The target is a co-chaperone protein HscB homolog from Myxococcota.

Target sequence: MSTDPFRTLGLPARFDLDAQEIERRYRELQKALHPDRFVGASAQERRLSLSKAVEVNEAYRTLRDDLARARALLALRGHDVKDGQPADPEFLMDVMERREALSEARSARDVGKARALAEKVRRENDRARQEITTLFEREAEPARIADVLSKMRYYRRFLDEVEVIEEEALS

Starting minibinder sequence: MSEKEKERLIRKIDRIEDELLEELNELLDEIDDDDDDDDDDEKKEFLYFAMAYVMSFGMKMIDLVRAQ

Predicted starting complex, target first:
Amino acid sequence: MSTDPFRTLGLPARFDLDAQEIERRYRELQKALHPDRFVGASAQERRLSLSKAVEVNEAYRTLRDDLARARALLALRGHDVKDGQPADPEFLMDVMERREALSEARSARDVGKARALAEKVRRENDRARQEITTLFEREAEPARIADVLSKMRYYRRFLDEVEVIEEEALS
Amino acid sequence: MSEKEKERLIRKIDRIEDELLEELNELLDEIDDDDDDDDDDEKKEFLYFAMAYVMSFGMKMIDLVRAQ
Repeated sequence: MSTDPFRTLGLPARFDLDAQEIERRYRELQKALHPDRFVGASAQERRLSLSKAVEVNEAYRTLRDDLARARALLALRGHDVKDGQPADPEFLMDVMERREALSEARSARDVGKARALAEKVRRENDRARQEITTLFEREAEPARIADVLSKMRYYRRFLDEVEVIEEEALS
Repeated sequence: MSEKEKERLIRKIDRIEDELLEELNELLDEIDDDDDDDDDDEKKEFLYFAMAYVMSFGMKMIDLVRAQ
């Protein structure tokens, strides 16, 4: 049975959600479901409350992650979005060039260059997030949304790698 | 502690919590594949309790980091 993470947290089923509100709902539910509140309950009642706490946690981790949130929203609309590569060949060329530039910065221990590359990617990711929001509001074709998500996956992986480089510089 | 260091610690806490919950959930799934054993109810309750404990400590650790 597919669980609706938006319903689980009591949030509207849309992409443009406030991250702080998502965390606030999660914490409220987990406080109400804390094992200490069920000490005098039956074994079955305790198991149900604990199982619900796990479900709430899974919903939270889905909705706090932009990519997972978008996939969950598409799934509610009846669409299964698979991991795919961006369709645009120019974007794929840019990906390759940026990966090479980042690899060179890492080898040279040039944290400043890695950060400059990350800043450009962060701006592109911000634009992609705005585009995704608009596409969901207009109920655009799932293929269009999936294409933007594929770019956002690249941006996340790139930014994660920059963070590793920054951590190496601290050692 | 800087805001960047706090964010890094919070992400690390989240990753460790995810790994623990995944391990416990895998053990829980093994019990769900064996539907003829009544003792499985006690094992399920223990695993659910452990998972709730992990989530509670994760939230408290994040609160501690944010209070720095």

All structures and binding outcomes here come from computed models of the complex, and none has been measured.

## Candidate 1: positions 18, 45 and 48

This candidate has tyrosine in place of Asp18, glutamine in place of Glu45 and valine in place of Tyr48. The predicted effect on binding, judged against the starting design, is a large reduction.

Originally, Asp18 on the binder's first helix forms salt bridges with target Arg61 and Arg64. On the second helix, Glu45 pairs with target Arg46, and Tyr48 lies against target Leu50, Ser51 and Val54. With two negative charges and that ring gone, the model finds no reliable binding arrangement. No single change can be blamed, and all are dropped.

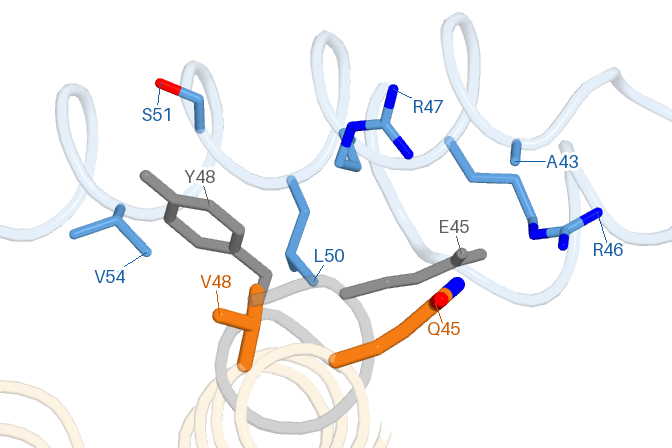
Valine in place of Tyr48 and glutamine in place of Glu45 near target Arg46, Arg47, Leu50 and Val54, with old side chains gray, new ones orange and target residues blue. Here and below, any dashes link polar atoms that lie close in one sampled model; only those that persist from model to model count as bonds in the text.

## Candidate 2: position 17

The variant with tryptophan in place of Glu17 is compared with the starting design, and its predicted binding is worse. The first-helix glutamate makes a salt bridge with target Arg61, whereas tryptophan finds no lasting partner. Binder Met55 and Met59 also lose some contacts, although Met59 gains one with target Glu23. The bulky ring may unsettle the fit, and it is not kept.

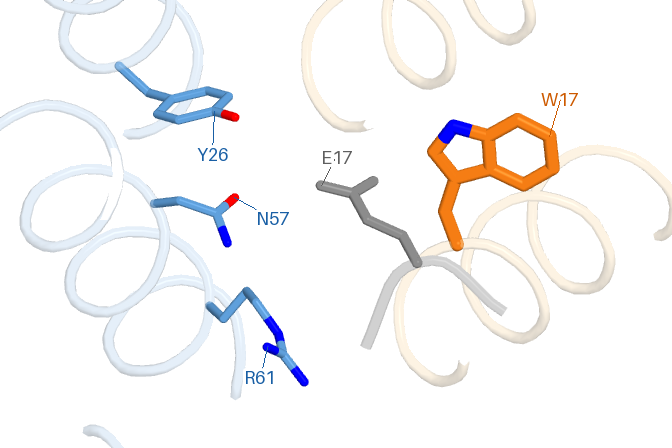
Tryptophan in place of Glu17, with target Tyr26, Asn57 and Arg61.

## Candidate 3: position 55

Asparagine in place of Met55 is expected to make the binder inferior to the starting design. From the second helix, methionine rests against target Ala53, Val54 and Asn57. Asparagine trades this for a hydrogen bond to target Tyr26, while binder Arg15 gains salt bridges with target Glu163 and Glu167. These polar gains apparently cannot replace the longer, nonpolar side chain, so methionine stays.

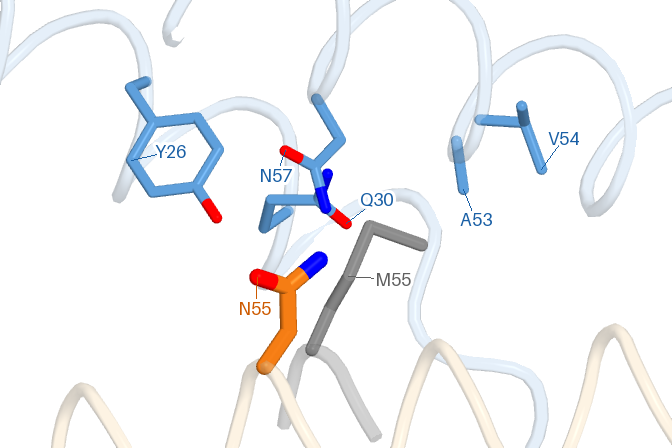
Asparagine in place of Met55, with target Tyr26, Ala53, Val54 and Asn57.

## Candidate 4: position 45

The computed effect of tyrosine in place of Glu45, relative to the starting design, is neutral. Glutamate pairs with target Arg46 and leans on Arg47, while tyrosine only grazes these residues and Leu50. Binder Met55 also slips off target Val54. The salt bridge seems dispensable, but the ring offers no advantage and is not adopted.

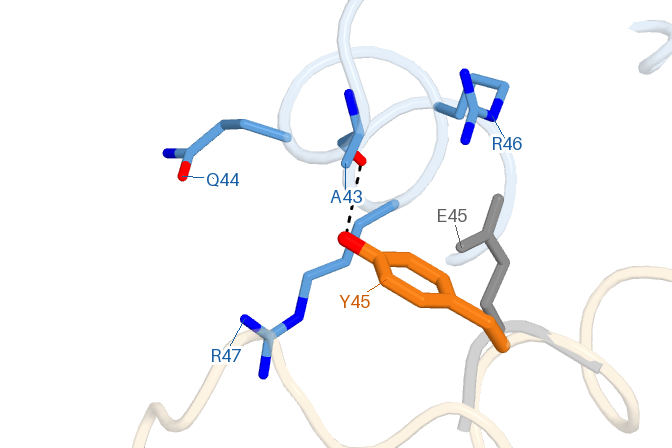
Tyrosine in place of Glu45, with target Gln44, Arg46 and Arg47.

## Candidate 5: position 14

Set against the starting design, the variant with tyrosine in place of Asp14 is predicted to bind better. The first-helix aspartate forms a salt bridge with target Arg64. Tyrosine instead lies against Arg64 and target Tyr60, and hydrogen bonds to the latter. An uncharged side chain may suit this spot, even though binder Glu17 loses its salt bridge and Met59 loses some contacts. This becomes the best design so far.

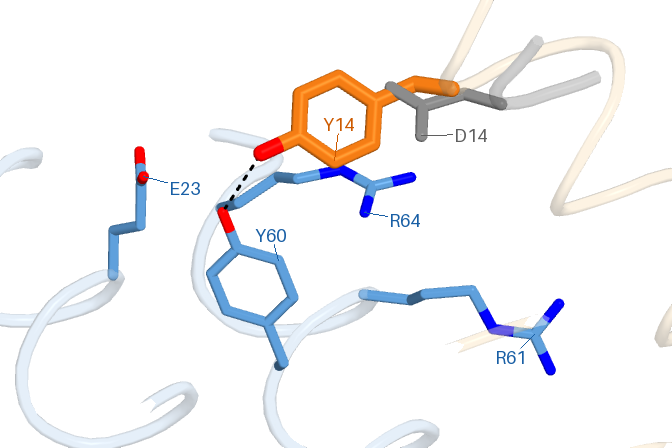
Tyrosine in place of Asp14, with target Tyr60, Arg61 and Arg64.

## Candidate 6: position 52

Isoleucine in place of Ala52 makes the binder superior, in the prediction, to the best design so far. The small second-helix alanine touches only target Pro35. Isoleucine reaches target Leu50, Ala53 and Val54, probably filling nonpolar space that alanine leaves open.

The wider interface adjusts too. Binder Glu17, Leu21 and Glu45 gain contacts, while Tyr14 loses its packing against target Tyr60, and binder Tyr53 lets go of target Pro35 and Asp36. Ile52 is carried forward with Tyr14.

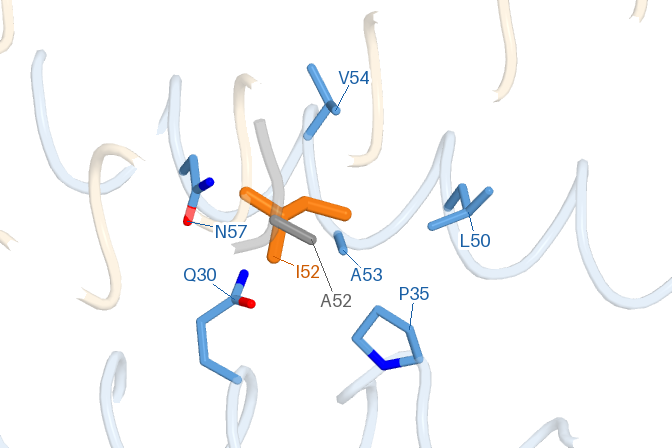
Isoleucine in place of Ala52, with target Pro35, Leu50, Ala53 and Val54.

## Candidate 7: positions 48, 52 and 59

Here phenylalanine stands in place of Tyr48, serine in place of Ile52 and glutamate in place of Met59. The modelled effect on binding, judged against the best design so far, is a large reduction.

Binder Tyr48 and Ile52 share the patch around target Leu50 and Val54, and Met59 lies along target Glu23, Tyr26 and Arg27. The candidate has no dependable placement on the target. Making two nonpolar positions polar is a plausible cause, but the changes cannot be separated, and none is kept.

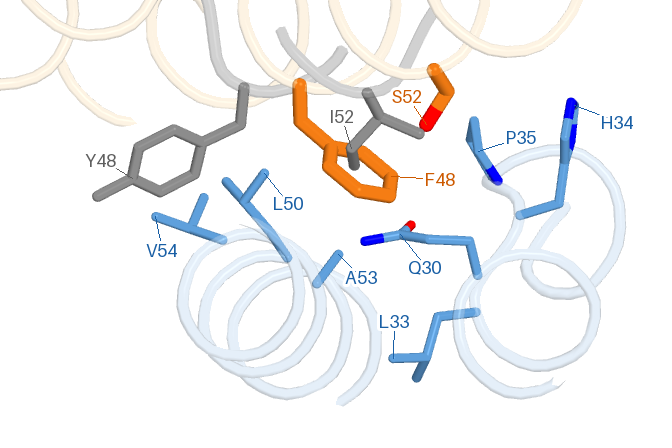
Phenylalanine in place of Tyr48 and serine in place of Ile52, with target Pro35, Leu50, Ala53 and Val54.

## Candidate 8: position 59

The variant with tryptophan in place of Met59 is predicted to bind worse than the best design so far. On the second helix, tryptophan keeps methionine's contacts with target Glu23, Tyr26 and Arg27 and adds Tyr60. Binder Ile52 also reaches target Pro35. These gains do not explain the decline, though a rigid ring may fit less comfortably than a flexible chain. Methionine stays.

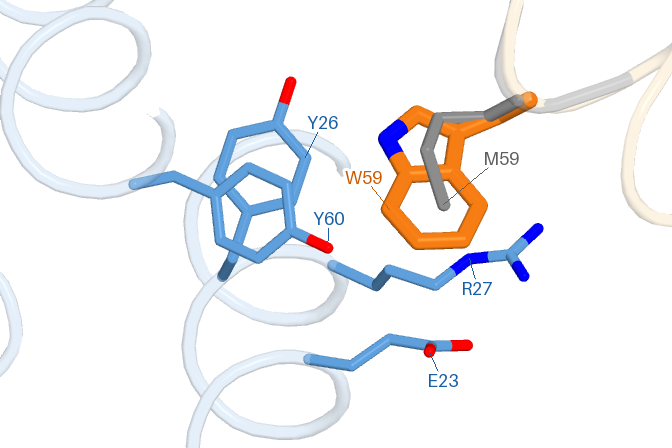
Tryptophan in place of Met59, with target Glu23, Tyr26, Arg27 and Tyr60.

## Candidate 9: positions 17, 41 and 49

Together, alanine in place of Glu17, glutamate in place of Asp41 and leucine in place of Phe49 are expected to make the binder superior to the best design so far.

Alanine gives up the salt bridge that Glu17 now makes with target Arg64. On the second helix, either acid at position 41 merely brushes target Arg47, and leucine covers target Pro35 and Leu50 as phenylalanine does. Elsewhere, binder Ile52 and Tyr53 settle onto Pro35 and Tyr14 returns to target Tyr60, while Met51 leaves target Val54. The gain may come from this resettling, with no one change shown to be responsible. All three are carried forward.

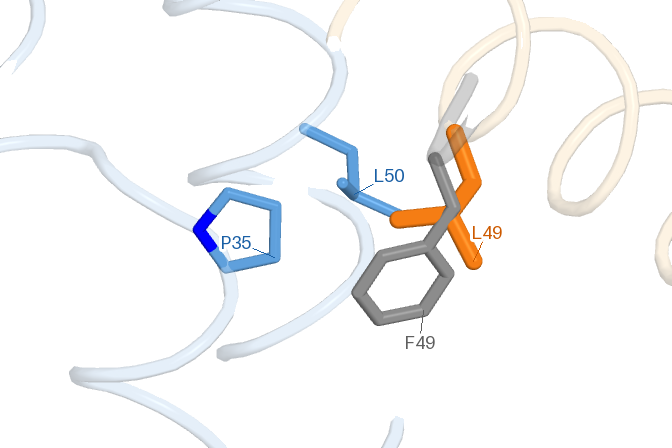
Leucine in place of Phe49, with target Pro35 and Leu50.

## Candidate 10: position 55

Asparagine in place of Met55, now on the updated binder, has the predicted effect of reducing binding relative to the best design so far. Methionine here spans target Tyr26, Asn57 and Tyr60, but asparagine retains only Asn57. Binder Met59 also loses Tyr60, although Asp18 gains packing against target Arg61. The shorter side chain seems unable to cover this aromatic surface and is set aside.

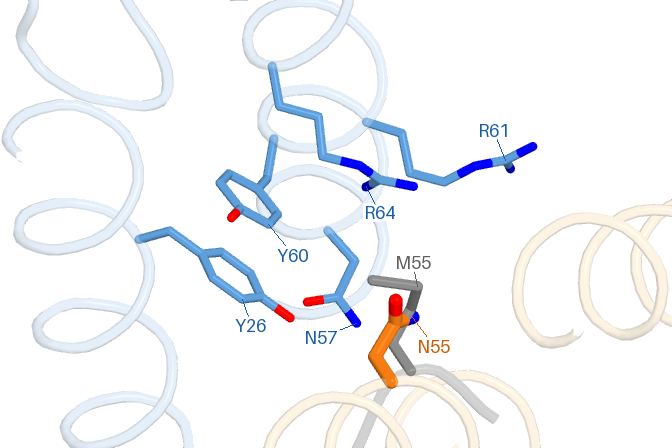
Asparagine in place of Met55, with target Tyr26, Asn57 and Tyr60.

## Candidate 11: position 55

Compared with the best design so far, the variant with glycine in place of Met55 has worse computed binding. With no side chain, glycine hardly meets target Tyr26, Gln30 and Asn57. Binder Tyr53 and Met59 lose contacts as well, and gains by Asp18 and Met51 do not appear to compensate. Lost packing would account for both this and the asparagine results, and glycine may also loosen the helix. Methionine is retained.

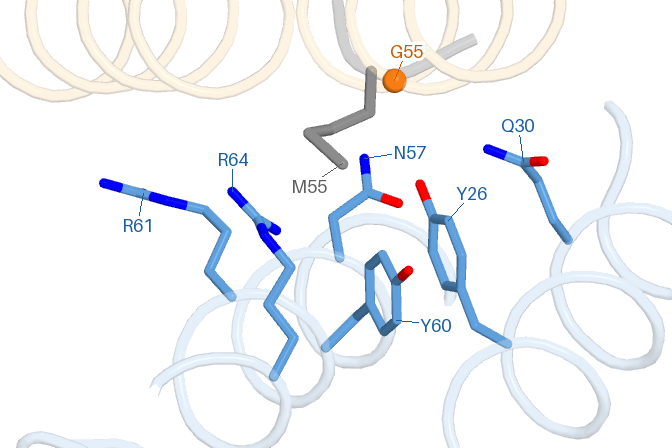
Glycine in place of Met55, with target Tyr26, Gln30, Asn57 and Tyr60.

## Candidate 12: position 14

Threonine in place of Tyr14 leaves the binder's expected binding on par with the best design so far. Threonine lacks tyrosine's hydrogen bond and packing with target Tyr60 and only skims Arg64, and binder Tyr53 loses target Pro35. The contacts therefore do not explain the tie. The earlier gain at this position may owe as much to removing aspartate as to adding a ring. Tyrosine stays.

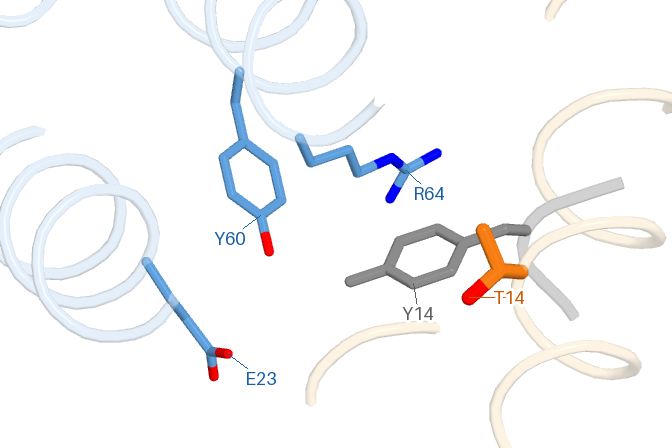
Threonine in place of Tyr14, with target Glu23, Tyr60 and Arg64.

## Candidate 13: positions 21, 55 and 56

This candidate has threonine in place of Leu21, asparagine in place of Met55 and methionine in place of Ser56. The predicted effect on binding, judged against the best design so far, is neutral.

Threonine largely gives up leucine's contact with target Arg61, although binder Glu22 gains a salt bridge there. Asn55 again holds only target Asn57. Met56, however, lies against target Gln30, His34 and Pro35, which serine scarcely reaches. Since Asn55 alone is unfavorable, the other changes seem to offset it, perhaps through this new packing. The combination is not adopted.

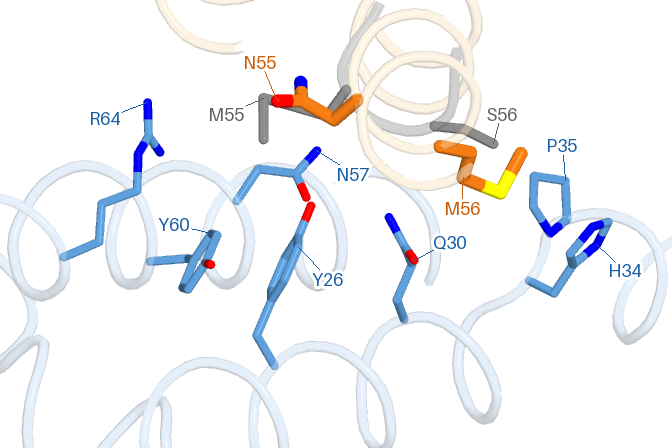
Asparagine in place of Met55 and methionine in place of Ser56, with target Gln30, His34, Pro35 and Asn57.

## Candidate 14: positions 18, 49 and 63

The variant with serine in place of Asp18, phenylalanine in place of Leu49 and glutamate in place of Asp63 is predicted to bind far worse than the best design so far.

Beforehand, Asp18 pairs with target Arg61 and Arg64, Leu49 covers target Pro35 and Leu50, and Asp63 pairs with target Arg27. Afterward, the model cannot place the binder with confidence. Phe49 is tolerated in earlier designs and Glu63 keeps its charge, so losing Asp18 is the likeliest cause, though it is not tested alone. All three are dropped.

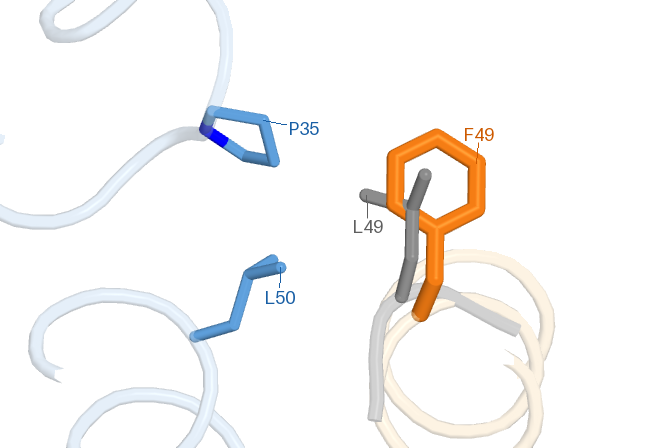
Phenylalanine in place of Leu49, with target Pro35 and Leu50.

## Candidate 15: position 53

Phenylalanine in place of the binder's Tyr53 is expected to leave binding on par with the best design so far. From the second helix, tyrosine rests on target His34 and Pro35, while phenylalanine makes only slight contact with Pro35. The hydroxyl and the closer fit apparently contribute little. With nothing gained, tyrosine stays.

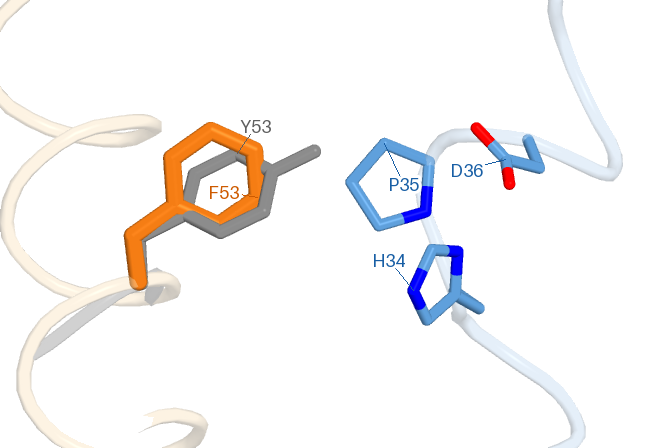
Phenylalanine in place of Tyr53, with target His34, Pro35 and Asp36.

## Candidate 16: position 59

The computed effect of glutamine in place of Met59, judged against the best design so far, is a reduction in binding. Methionine now lies across target Glu23, Tyr26, Arg27 and Tyr60. Glutamine packs only against Tyr26 and hydrogen bonds to Arg27, and binder Tyr14 loses its packing with Tyr60. Taken with the tryptophan result, this suggests that the site prefers a side chain both nonpolar and flexible. Methionine is kept.

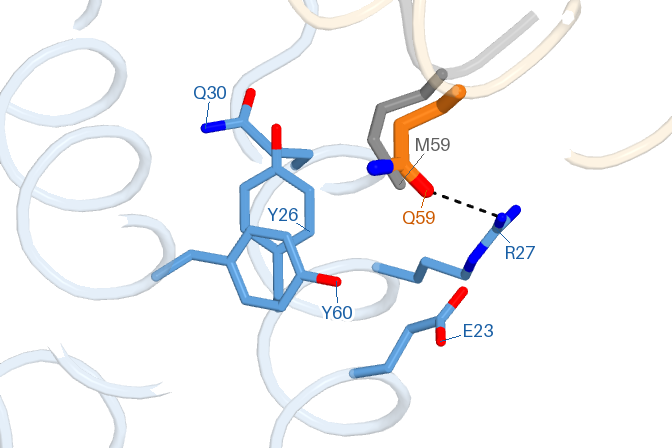
Glutamine in place of Met59, with target Glu23, Tyr26, Arg27 and Tyr60.

## What this target favors

The best design overall is candidate 9, which carries Tyr14, Ala17, Glu41, Leu49 and Ile52. It is predicted to bind far better than the starting design, with a confidently modelled interface.

Final sequence: MSEKEKERLIRKIYRIADELLEELNELLDEIDDDDDDDDDEEKKEFLYLAMIYVMSFGMKMIDLVRAQ

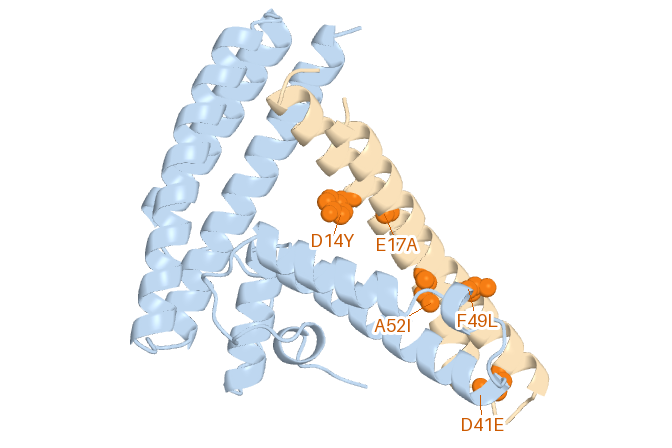
The final complex, with the target pale blue, the binder pale orange and side chains that differ from the start as orange spheres.

The predictions favor a largely nonpolar face on the binder's second helix. Tyr48, Leu49 and Ile52 cover the patch formed by target Pro35, Leu50, Ala53 and Val54, with isoleucine preferred over alanine at position 52. Methionines at 55 and 59 suit the surface around target Tyr26 and Tyr60.

Around this core, the models place complementary charges. Binder Asp18 meets target Arg61 and Arg64, Asp63 meets Arg27, and Arg66 meets Glu23. Binder Arg8, Arg11 and Lys12 pair with target Glu166, Glu163 and Glu167, respectively. None of these is tested alone, but both candidates lacking Asp18 fare very poorly. There is more freedom at position 14, where uncharged tyrosine or threonine serves, and at 45 and 53, which each tolerate a substitution.

The predictions argue against shortening Met55, putting tryptophan or glutamine at 59, placing tryptophan at 17, and removing several charged or nonpolar contacts at once.